Scientist: The target is a YmaF family protein from Bacillales, with this sequence: MHVHKFSGVTSYDVGHRHQYVGVTEPAPSGVPHTHRYFTFTSFDDGHRHEIRGVTGPAIPLPGGGHYHEFSGVTTTSGRIPHSHRYSGKTSG

The starting binder is a nanobody: EVQLVESGGGQVETGGSLRLSCQASGSDSDFELRAWFRQRPGKEREFVATIMMDLGDTTYGSSVKGRFTISRDNAKSTVYLQMNSLKPEDTAVYYCYAADYDSDSWGQGTQVTVSS

Here is the predicted structure of the unmutated complex.
């Protein structure tokens, strides 16, 4: 069982963007797998969003280890209801 | 640069309790994600718990859920791990971890030994 850090910044929408950081849920080591993930964004422009999803499959790194790709759309929040896009790679 | 210092490790009997602390200091000591990891003898480093410093949200590894509680004191830039109902299997070096969206840091680790 292992986890990865995931992080980044969201798309720019409605005049702002958010930062995010989190740790994935655990998944089995040494077999094909994905990770569920969840975090809240930073508090910006008076609100936060939720980030939730499932990563893509493990992608091998040169020299050992692996990472996963992730992407999605945040929950809707804010005084003017809106969402943001996000994508990235987990830590190795 | 963030520096993480763990304390509170030691030896305790099965069924006992310990409280670990991890204080962050340095120019960027306000990292939002804090976590505890541990490394058991001969094993890979494994996830124990996370806390979000501003939000207070927590997540736990399955082997410690219900027995361990992570908490924070934002004024001191410190996180704690309250470990109850300790078992010999909890014997490990416990590492503090801190991260934000573009950087992270590890502590040096503190030894916890649970005797039967």
């Amino acid at each position: 069982m292992h986890v990865h850090k995931f992080s980044g910044v969201t798309s720019y929408d409605v005049g702002h963007r958010h930062q995010y950081v989190g740790v994935t849920e655990p998944a089995p080591s040494g077999v094909p797998h994905t990770h569920r993930y969840f975090t809240f964004t930073s508090f910006d422009d008076g609100h936060r969003h939720e980030i939730r999803g499932v990563t893509g499959p493990a992608i091998p790194l040169p020299g050992g280890g692996h990472y996963h790709e992730f992407s999605g759309v945040t929950t809707t929040s804010g005084r003017i209801p809106h969402s943001h896009r996000y994508s990235g790679k987990t830590s190795g | 640069e963030v520096q993480l210092v763990e304390s509170g490790g030691g030896q305790v009997e099965t069924g006992g309790s310990l409280r670990l602390s991890c204080q962050a200091s340095g120019s960027d000591s306000d990292f939002e994600l804090r976590a505890w990891f541990r490394q058991r003898p001969g094993k890979e480093r494994e996830f124990v718990a996370t806390i979000m410093m501003d939000l207070g949200d927590t997540t736990y590894g399955s082997s410690v859920k219900g027995r361990f509680t992570i908490s924070r004191d934002n004024a001191k830039s410190t996180v704690y791990l309250q470990m109850n109902s300790l078992k010999p299997e909890d014997t490990a070096v416990y590492y503090c971890y801190a991260a934000d969206y573009d950087s992270d840091s590890w502590g040096q680790g503190t030894q916890v030994t649970v005797s039967s």

Where do they meet?

Colleague: Mostly along the target's strands. Every structure and outcome here comes from computation, with no experiment behind it. Residues are numbered sequentially along each chain, without an antibody numbering scheme.

In the binder's CDR3, D100 and S103 make backbone hydrogen bonds to target K5, and A99 rests against that lysine. Binder Y101 makes a backbone hydrogen bond to target S7 and lies against target V9 and Q19. CDR1's L33 covers target V21, G22 and V23. In CDR2, T50 meets target V23, D54 forms a salt bridge with target R48, L55 leans on target F40 and R48, and D57 touches the same phenylalanine. Framework F37 and F47 contact target V3.

Scientist: What does the first trial, T50->G/Y97->A/D100->E/S103->G, do to affinity?

Colleague: It lowers predicted affinity sharply. The original threonine touches target V23, and the other three residues touch target K5, Y97 only lightly. The variant has no reliable placement on the target. Smaller side chains and flexible glycines may loosen the interface, but no single mutation can be blamed.

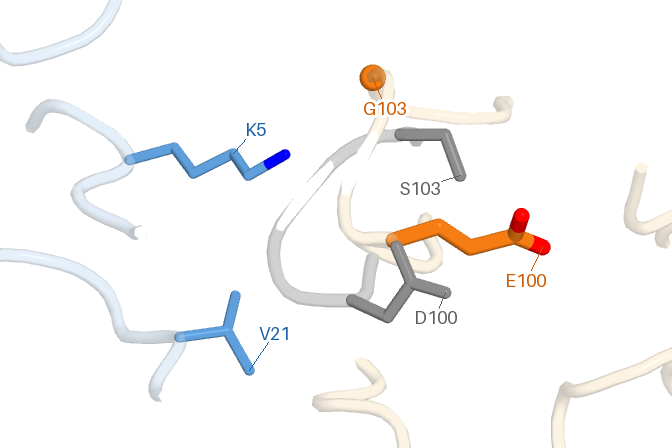
D100->E/S103->G is laid onto the earlier pose near target K5 and V21, with old side chains gray, new ones orange and target residues blue. In every panel, a dashed line is a polar contact in that particular model; only those that persist from model to model count as bonds in the text.

Scientist: Does D104->I outperform the running best?

Colleague: No, it is predicted to underperform the starting design badly. CDR3's D104 only grazes target K5, yet isoleucine leaves the binding arrangement uncertain. Losing a negative charge near lysine might matter, though so light a contact explains little.

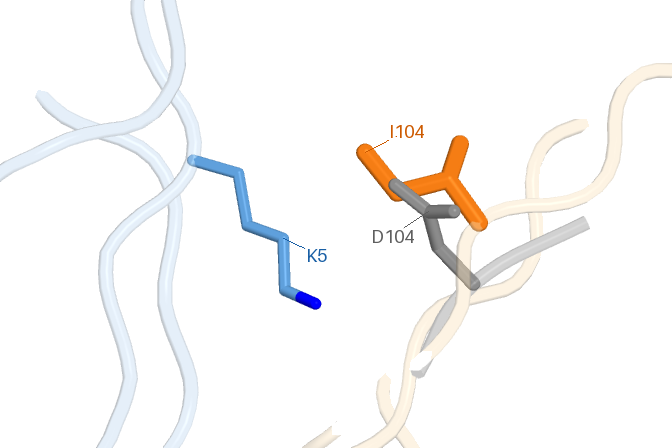
D104->I is shown with target K5.

Scientist: True or false: D54->S/Y97->W changes binding very little.

Colleague: False; predicted binding deteriorates. Serine cannot keep the salt bridge to target R48, and tryptophan adds bulk beside target K5. Either could hurt, and the new contacts cannot be assigned with confidence.

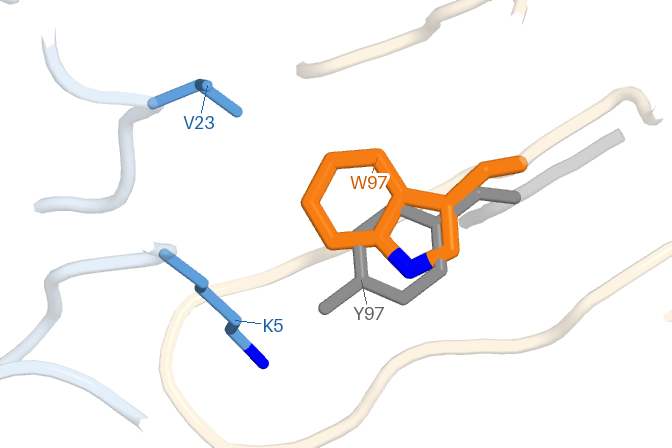
Y97->W is shown with target K5 and V23.

Scientist: If the binder carried Y97->V, would binding get stronger?

Colleague: No, it is expected to weaken greatly, with no dependable bound structure. The tyrosine's faint contact with target K5 hardly accounts for that. Perhaps valine, branched and unable to hydrogen bond through its side chain, suits this spot at the base of CDR3 poorly.

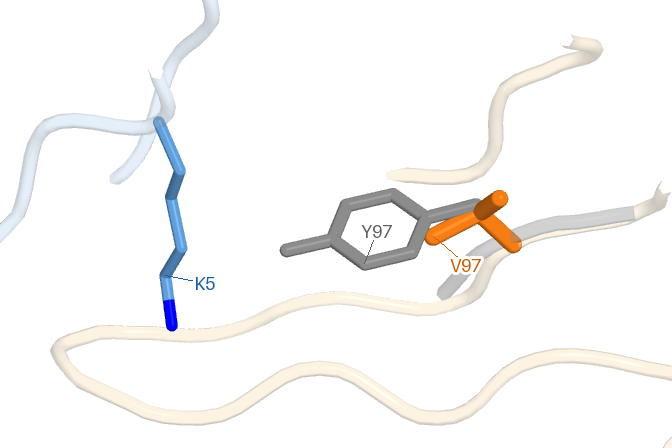
Y97->V is overlaid on the earlier pose beside target K5.

Scientist: Should I prioritize L33->T/L55->K/D102->S/S103->N?

Colleague: No, predicted binding falls steeply. The leucines cover target V21 through V23 and target F40 and R48, while binder D102 brushes target K5 and binder S103 bonds to it. No convincing complex emerges. Making both leucines polar plausibly costs hydrophobic packing, but the CDR3 mutations could contribute too.

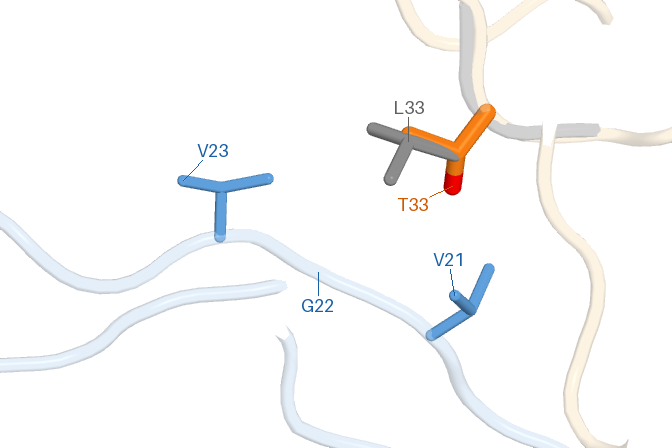
L33->T is overlaid on the earlier pose with target V21, G22 and V23.

Scientist: Does Y97->I/Y101->H weaken or strengthen the association?

Colleague: It weakens the modelled association severely, leaving the binder's position unresolved. Histidine offers a smaller, more polar ring where tyrosine lies against target V9 and Q19. Isoleucine near target K5 also resembles the unfavorable valine, so either mutation may be responsible.

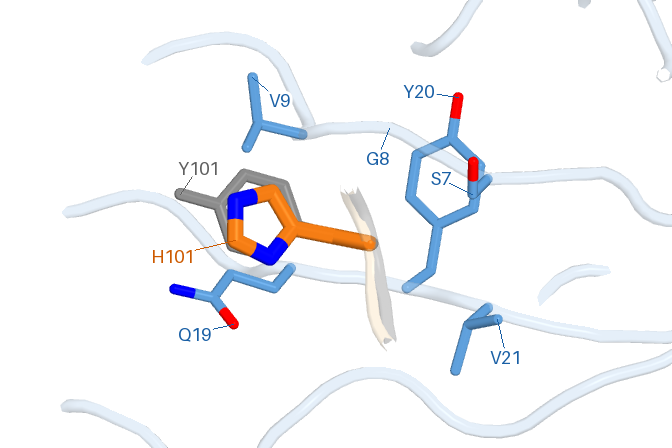
Y101->H is shown with target S7 through V9 and Q19 through V21.

Scientist: What does L33->P/Y97->I do to affinity?

Colleague: It lowers computed affinity greatly, and the new contacts are unclear. Proline restricts the backbone and lacks leucine's reach across target V21, G22 and V23. Its effect cannot be separated from that of isoleucine beside target K5.

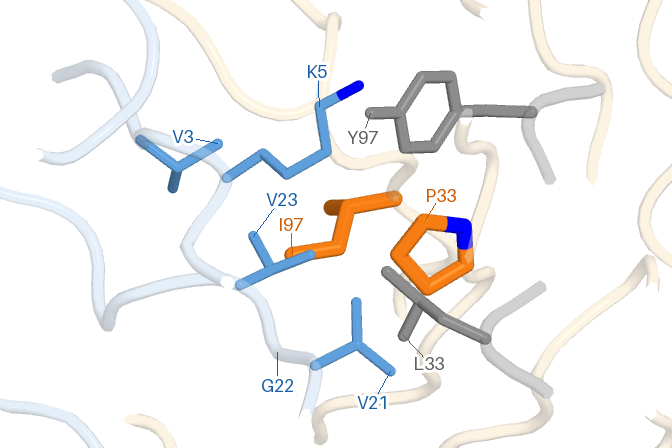
L33->P/Y97->I is shown with target V3, K5 and V21 through V23.

Scientist: Does L33->I/D104->F outperform the running best?

Colleague: No, its predicted binding is far poorer, without a trustworthy placement. Isoleucine stays hydrophobic but presents a different shape to target V21 through V23. Phenylalanine removes the charge near target K5, as D104->I does, which might suffice to explain the loss.

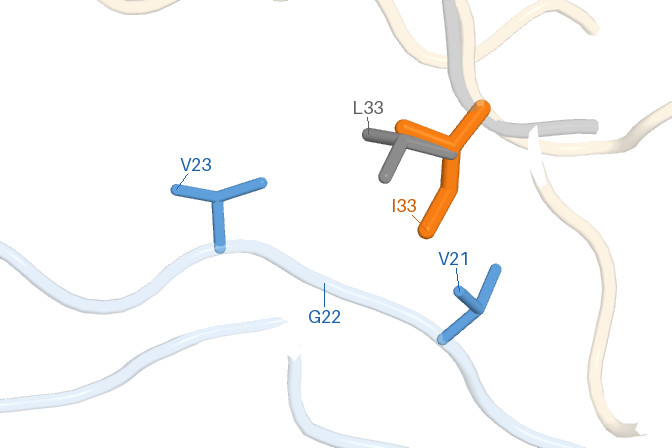
L33->I is overlaid on the earlier pose with target V21, G22 and V23.

Scientist: True or false: L55->D/S103->D changes binding very little.

Colleague: False; modelled binding deteriorates sharply, and no clear arrangement remains. Aspartate might seem a good partner for target R48, but it gives up leucine's nonpolar surface against that residue and target F40. The other aspartate could disturb the backbone bond to target K5.

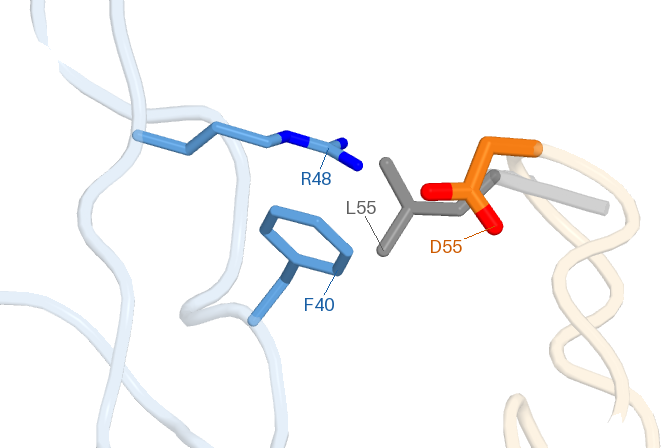
L55->D is shown with target F40 and R48.

Scientist: If the binder carried Y97->N, would binding get stronger?

Colleague: Yes, it is predicted to get stronger, and this becomes the running best. Where tyrosine grazes target K5, asparagine hydrogen bonds to it, plausibly because a compact amide suits the lysine. The interface also shifts: binder F31 gains packing against target Q19, Y20 and V21. Meanwhile, binder L33 loses target V23, binder F37 loses target V3, and binder D57 loses target F40. The gain may therefore involve more than the new bond.

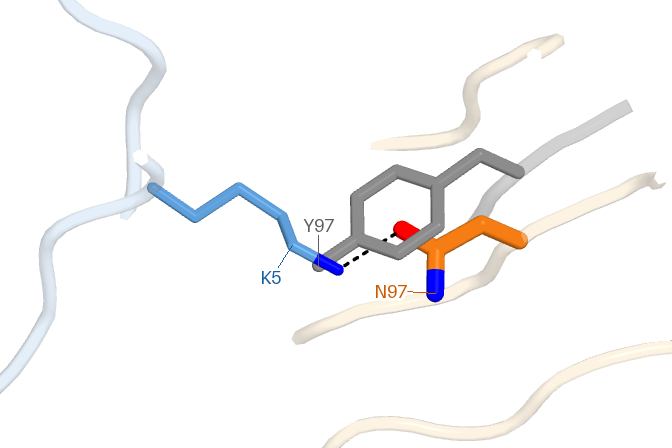
Y97->N is shown with target K5.

Scientist: Should I prioritize adding D100->N?

Colleague: There is no particular reason to; predicted binding is about the same, so the running best stands. In this design, binder D100 only brushes target S7 and V21, and asparagine does likewise. The negative charge appears dispensable here.

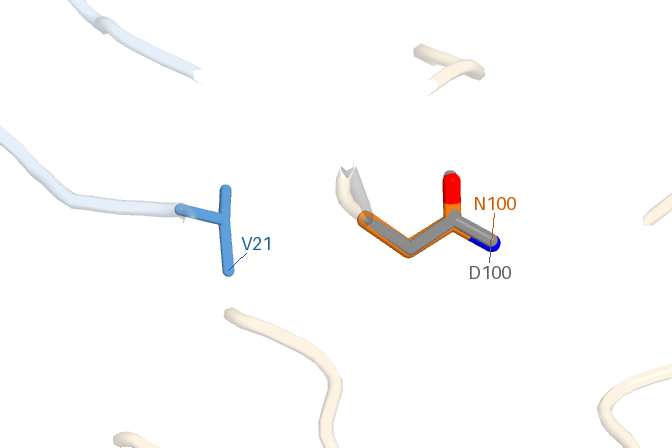
D100->N is shown with target V21.

Scientist: Does L55->R/D100->N weaken or strengthen the association?

Colleague: It strengthens the predicted association, and both mutations join Y97->N in the running best. Arginine keeps leucine's contacts with target F40 and R48, despite bringing like charges close. Its long side chain may pack well enough to offset the repulsion. Binder N100 still only skims target S7 and V21. Since D100->N alone changes little, the gain points to L55->R, at least alongside that asparagine.

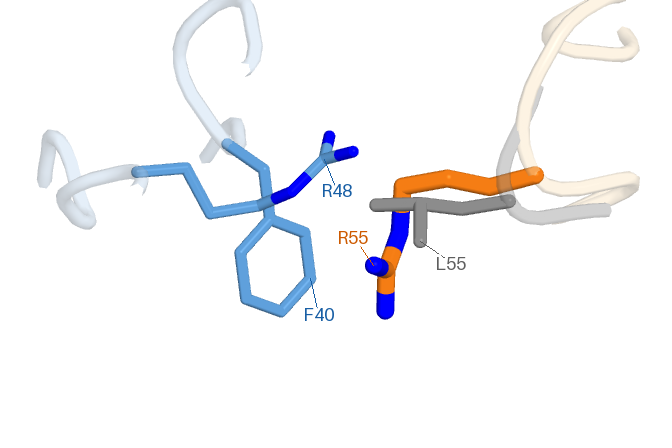
L55->R is shown with target F40 and R48.

Scientist: What does M53->W/R55->D/N100->D/Y101->F do to affinity?

Colleague: It lowers expected affinity drastically, with no credible bound geometry. Tryptophan enlarges a residue that has no consistent target contact, and phenylalanine removes the hydroxyl from the ring against target G8, V9 and Q19. N100->D restores a previously tolerated residue. Aspartate beside target F40 and R48 is again a suspect, but is not isolated.

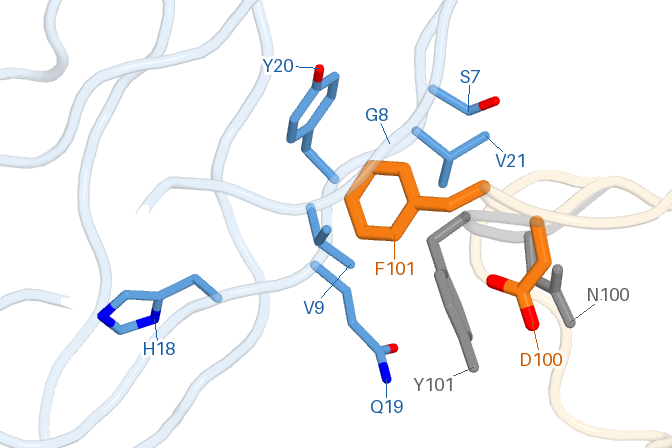
N100->D/Y101->F is overlaid on the earlier pose with target S7 through V9 and H18 through V21.

Scientist: Does F31->T/N100->K outperform the running best?

Colleague: No, it is predicted to underperform by a wide margin. Binder F31 spreads across target Q19, Y20, V21, T41 and S42, whereas threonine keeps only the serine contact. Lysine skims target S7 and V21 just as asparagine does. Lost aromatic packing is the visible difference, although the added charge may also matter.

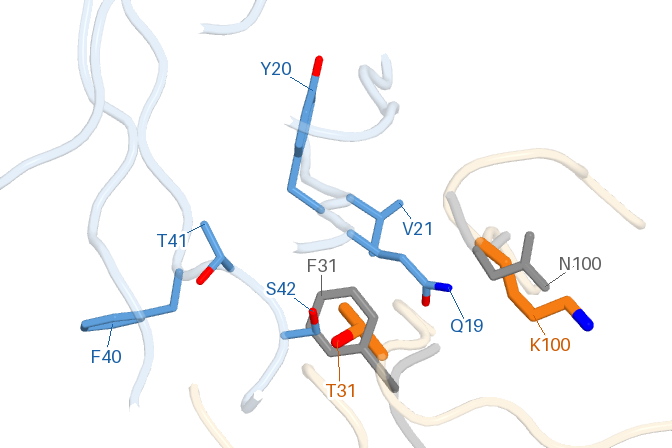
F31->T/N100->K is shown with target Q19 through V21 and F40 through S42.

Scientist: True or false: T50->A/N97->H changes binding very little.

Colleague: False; computed binding deteriorates greatly, and the binder cannot be placed reliably. Alanine trims the side chain touching target V23, while histidine replaces the asparagine bonded to target K5. Either contact could suffer.

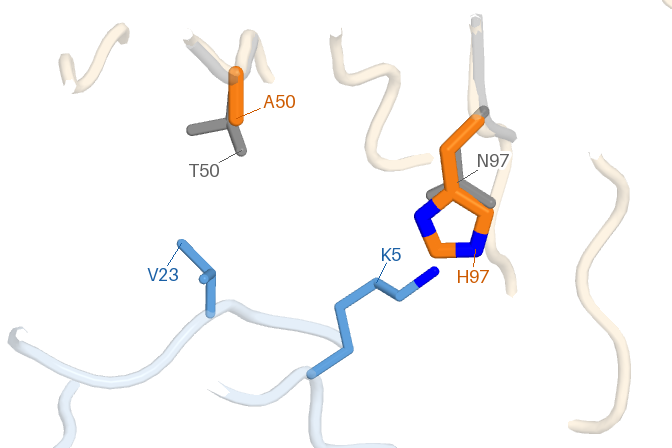
T50->A/N97->H is overlaid on the earlier pose with target K5 and V23.

Scientist: If the binder carried E32->P/R55->L/N97->Y/S103->R, would binding get stronger?

Colleague: Yes, predicted binding strengthens, making this the running best. Binder E32 and S103 have no consistent target contact beforehand; now the proline grazes target V21 and the arginine makes a backbone hydrogen bond to target K5. The restored leucine meets target F40 and R48 without a like charge, and the restored tyrosine gives up asparagine's bond to target K5.

Elsewhere, binder A99 regains packing against target K5, binder N100 makes a backbone bond to it, and binder L33 recovers target V23. Binder F31 leaves target Q19, Y20 and V21. This resembles the starting interface, perhaps with proline steadying CDR1, though no mutation earns individual credit. Two earlier favorable mutations are undone, suggesting that their value depends on context.

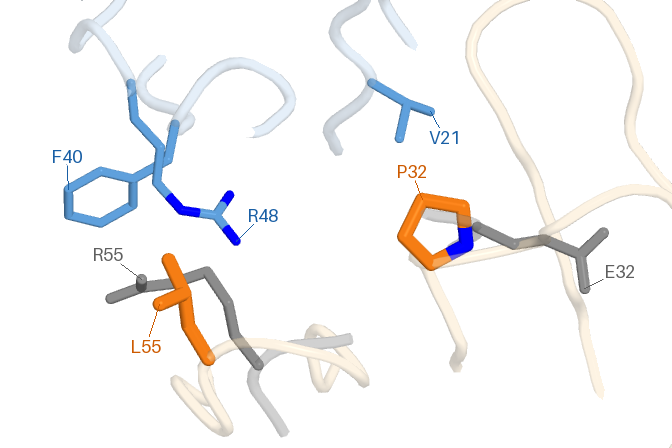
E32->P/R55->L is shown with target V21, F40 and R48.

Scientist: Should I prioritize L33->F/N100->H?

Colleague: No, expected binding falls a long way, and the complex becomes uncertain. Phenylalanine may be too bulky where leucine fits over target V21, G22 and V23. Histidine also replaces a residue with a backbone bond to target K5, so the cause is ambiguous.

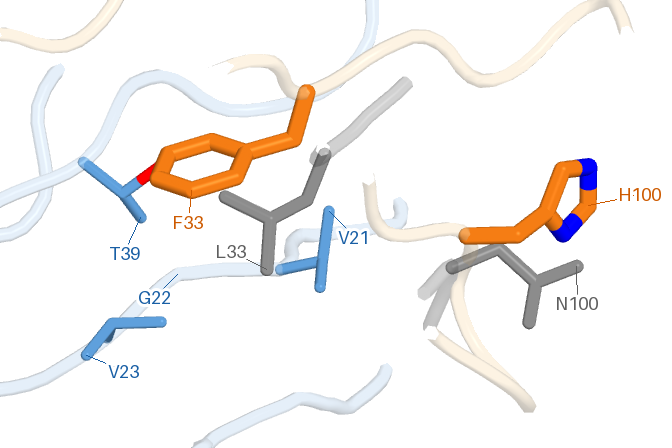
L33->F/N100->H is shown with target V21, G22, V23 and T39.

Scientist: Does N100->H alone weaken or strengthen the association?

Colleague: It weakens the predicted association greatly. The backbone bond to target K5 survives, so the contacts do not explain the loss; the ring may fit the loop poorly. This also means the preceding trial cannot establish that L33->F is harmful.

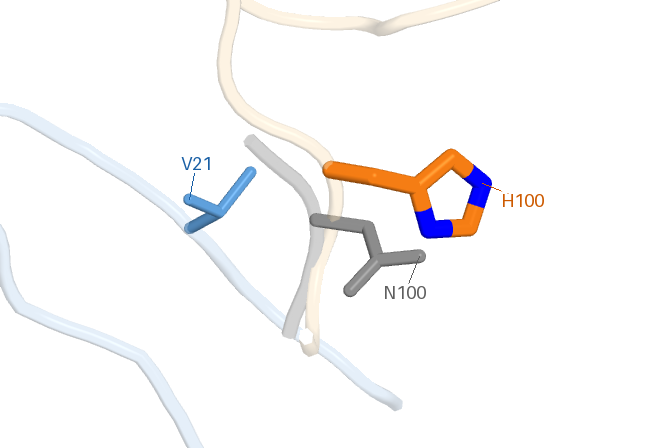
N100->H is shown with target V21.

Scientist: Which design is best overall?

Colleague: The one carrying E32->P/D100->N/S103->R relative to the start. Its predicted binding is far better than the starting design's, and its interface is modelled with confidence: EVQLVESGGGQVETGGSLRLSCQASGSDSDFPLRAWFRQRPGKEREFVATIMMDLGDTTYGSSVKGRFTISRDNAKSTVYLQMNSLKPEDTAVYYCYAANYDRDSWGQGTQVTVSS

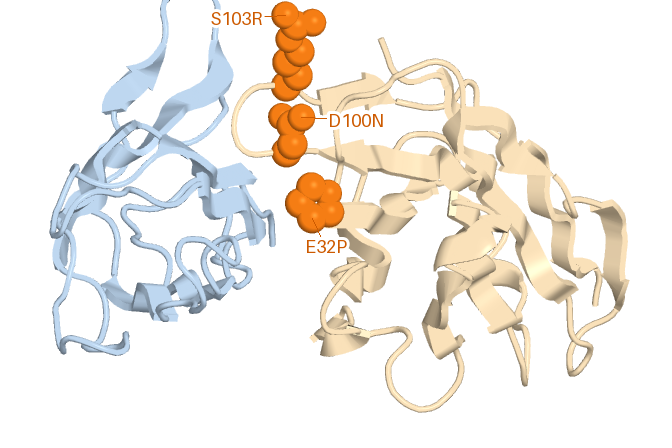
The whole final complex has the target in pale blue and the binder in pale orange, with side chains that differ from the start as orange spheres.

Scientist: What does this target want from a binder?

Colleague: The predictions favor a CDR3 held along the target's strand by backbone hydrogen bonds, from binder N100 and R103 to target K5 and from binder Y101 to target S7. That tyrosine's ring covers target G8, V9 and Q19, while the binder's small A99 sits against target K5.

Around this, they favor largely nonpolar packing: binder L33 over target V21 through V23, binder T50 and F47 against target V23, and binder F37 and F47 against target V3. The binder's acidic D54 pairs with target R48. Binder position 55 suits a side chain long enough to pack against target F40 and R48, either leucine or arginine. Position 97 accepts tyrosine or asparagine depending on context, with binder P32 and R103 accompanying tyrosine in the best design, and binder F31 packing more widely alongside asparagine.

The clearest things to avoid in the binder are valine at 97, histidine at 100 and isoleucine at 104, each predicted to be very costly alone. Aspartate at 55 and the replacements tried at 31, 33, 50, 54 and 101 also call for caution, although they appear only alongside other mutations.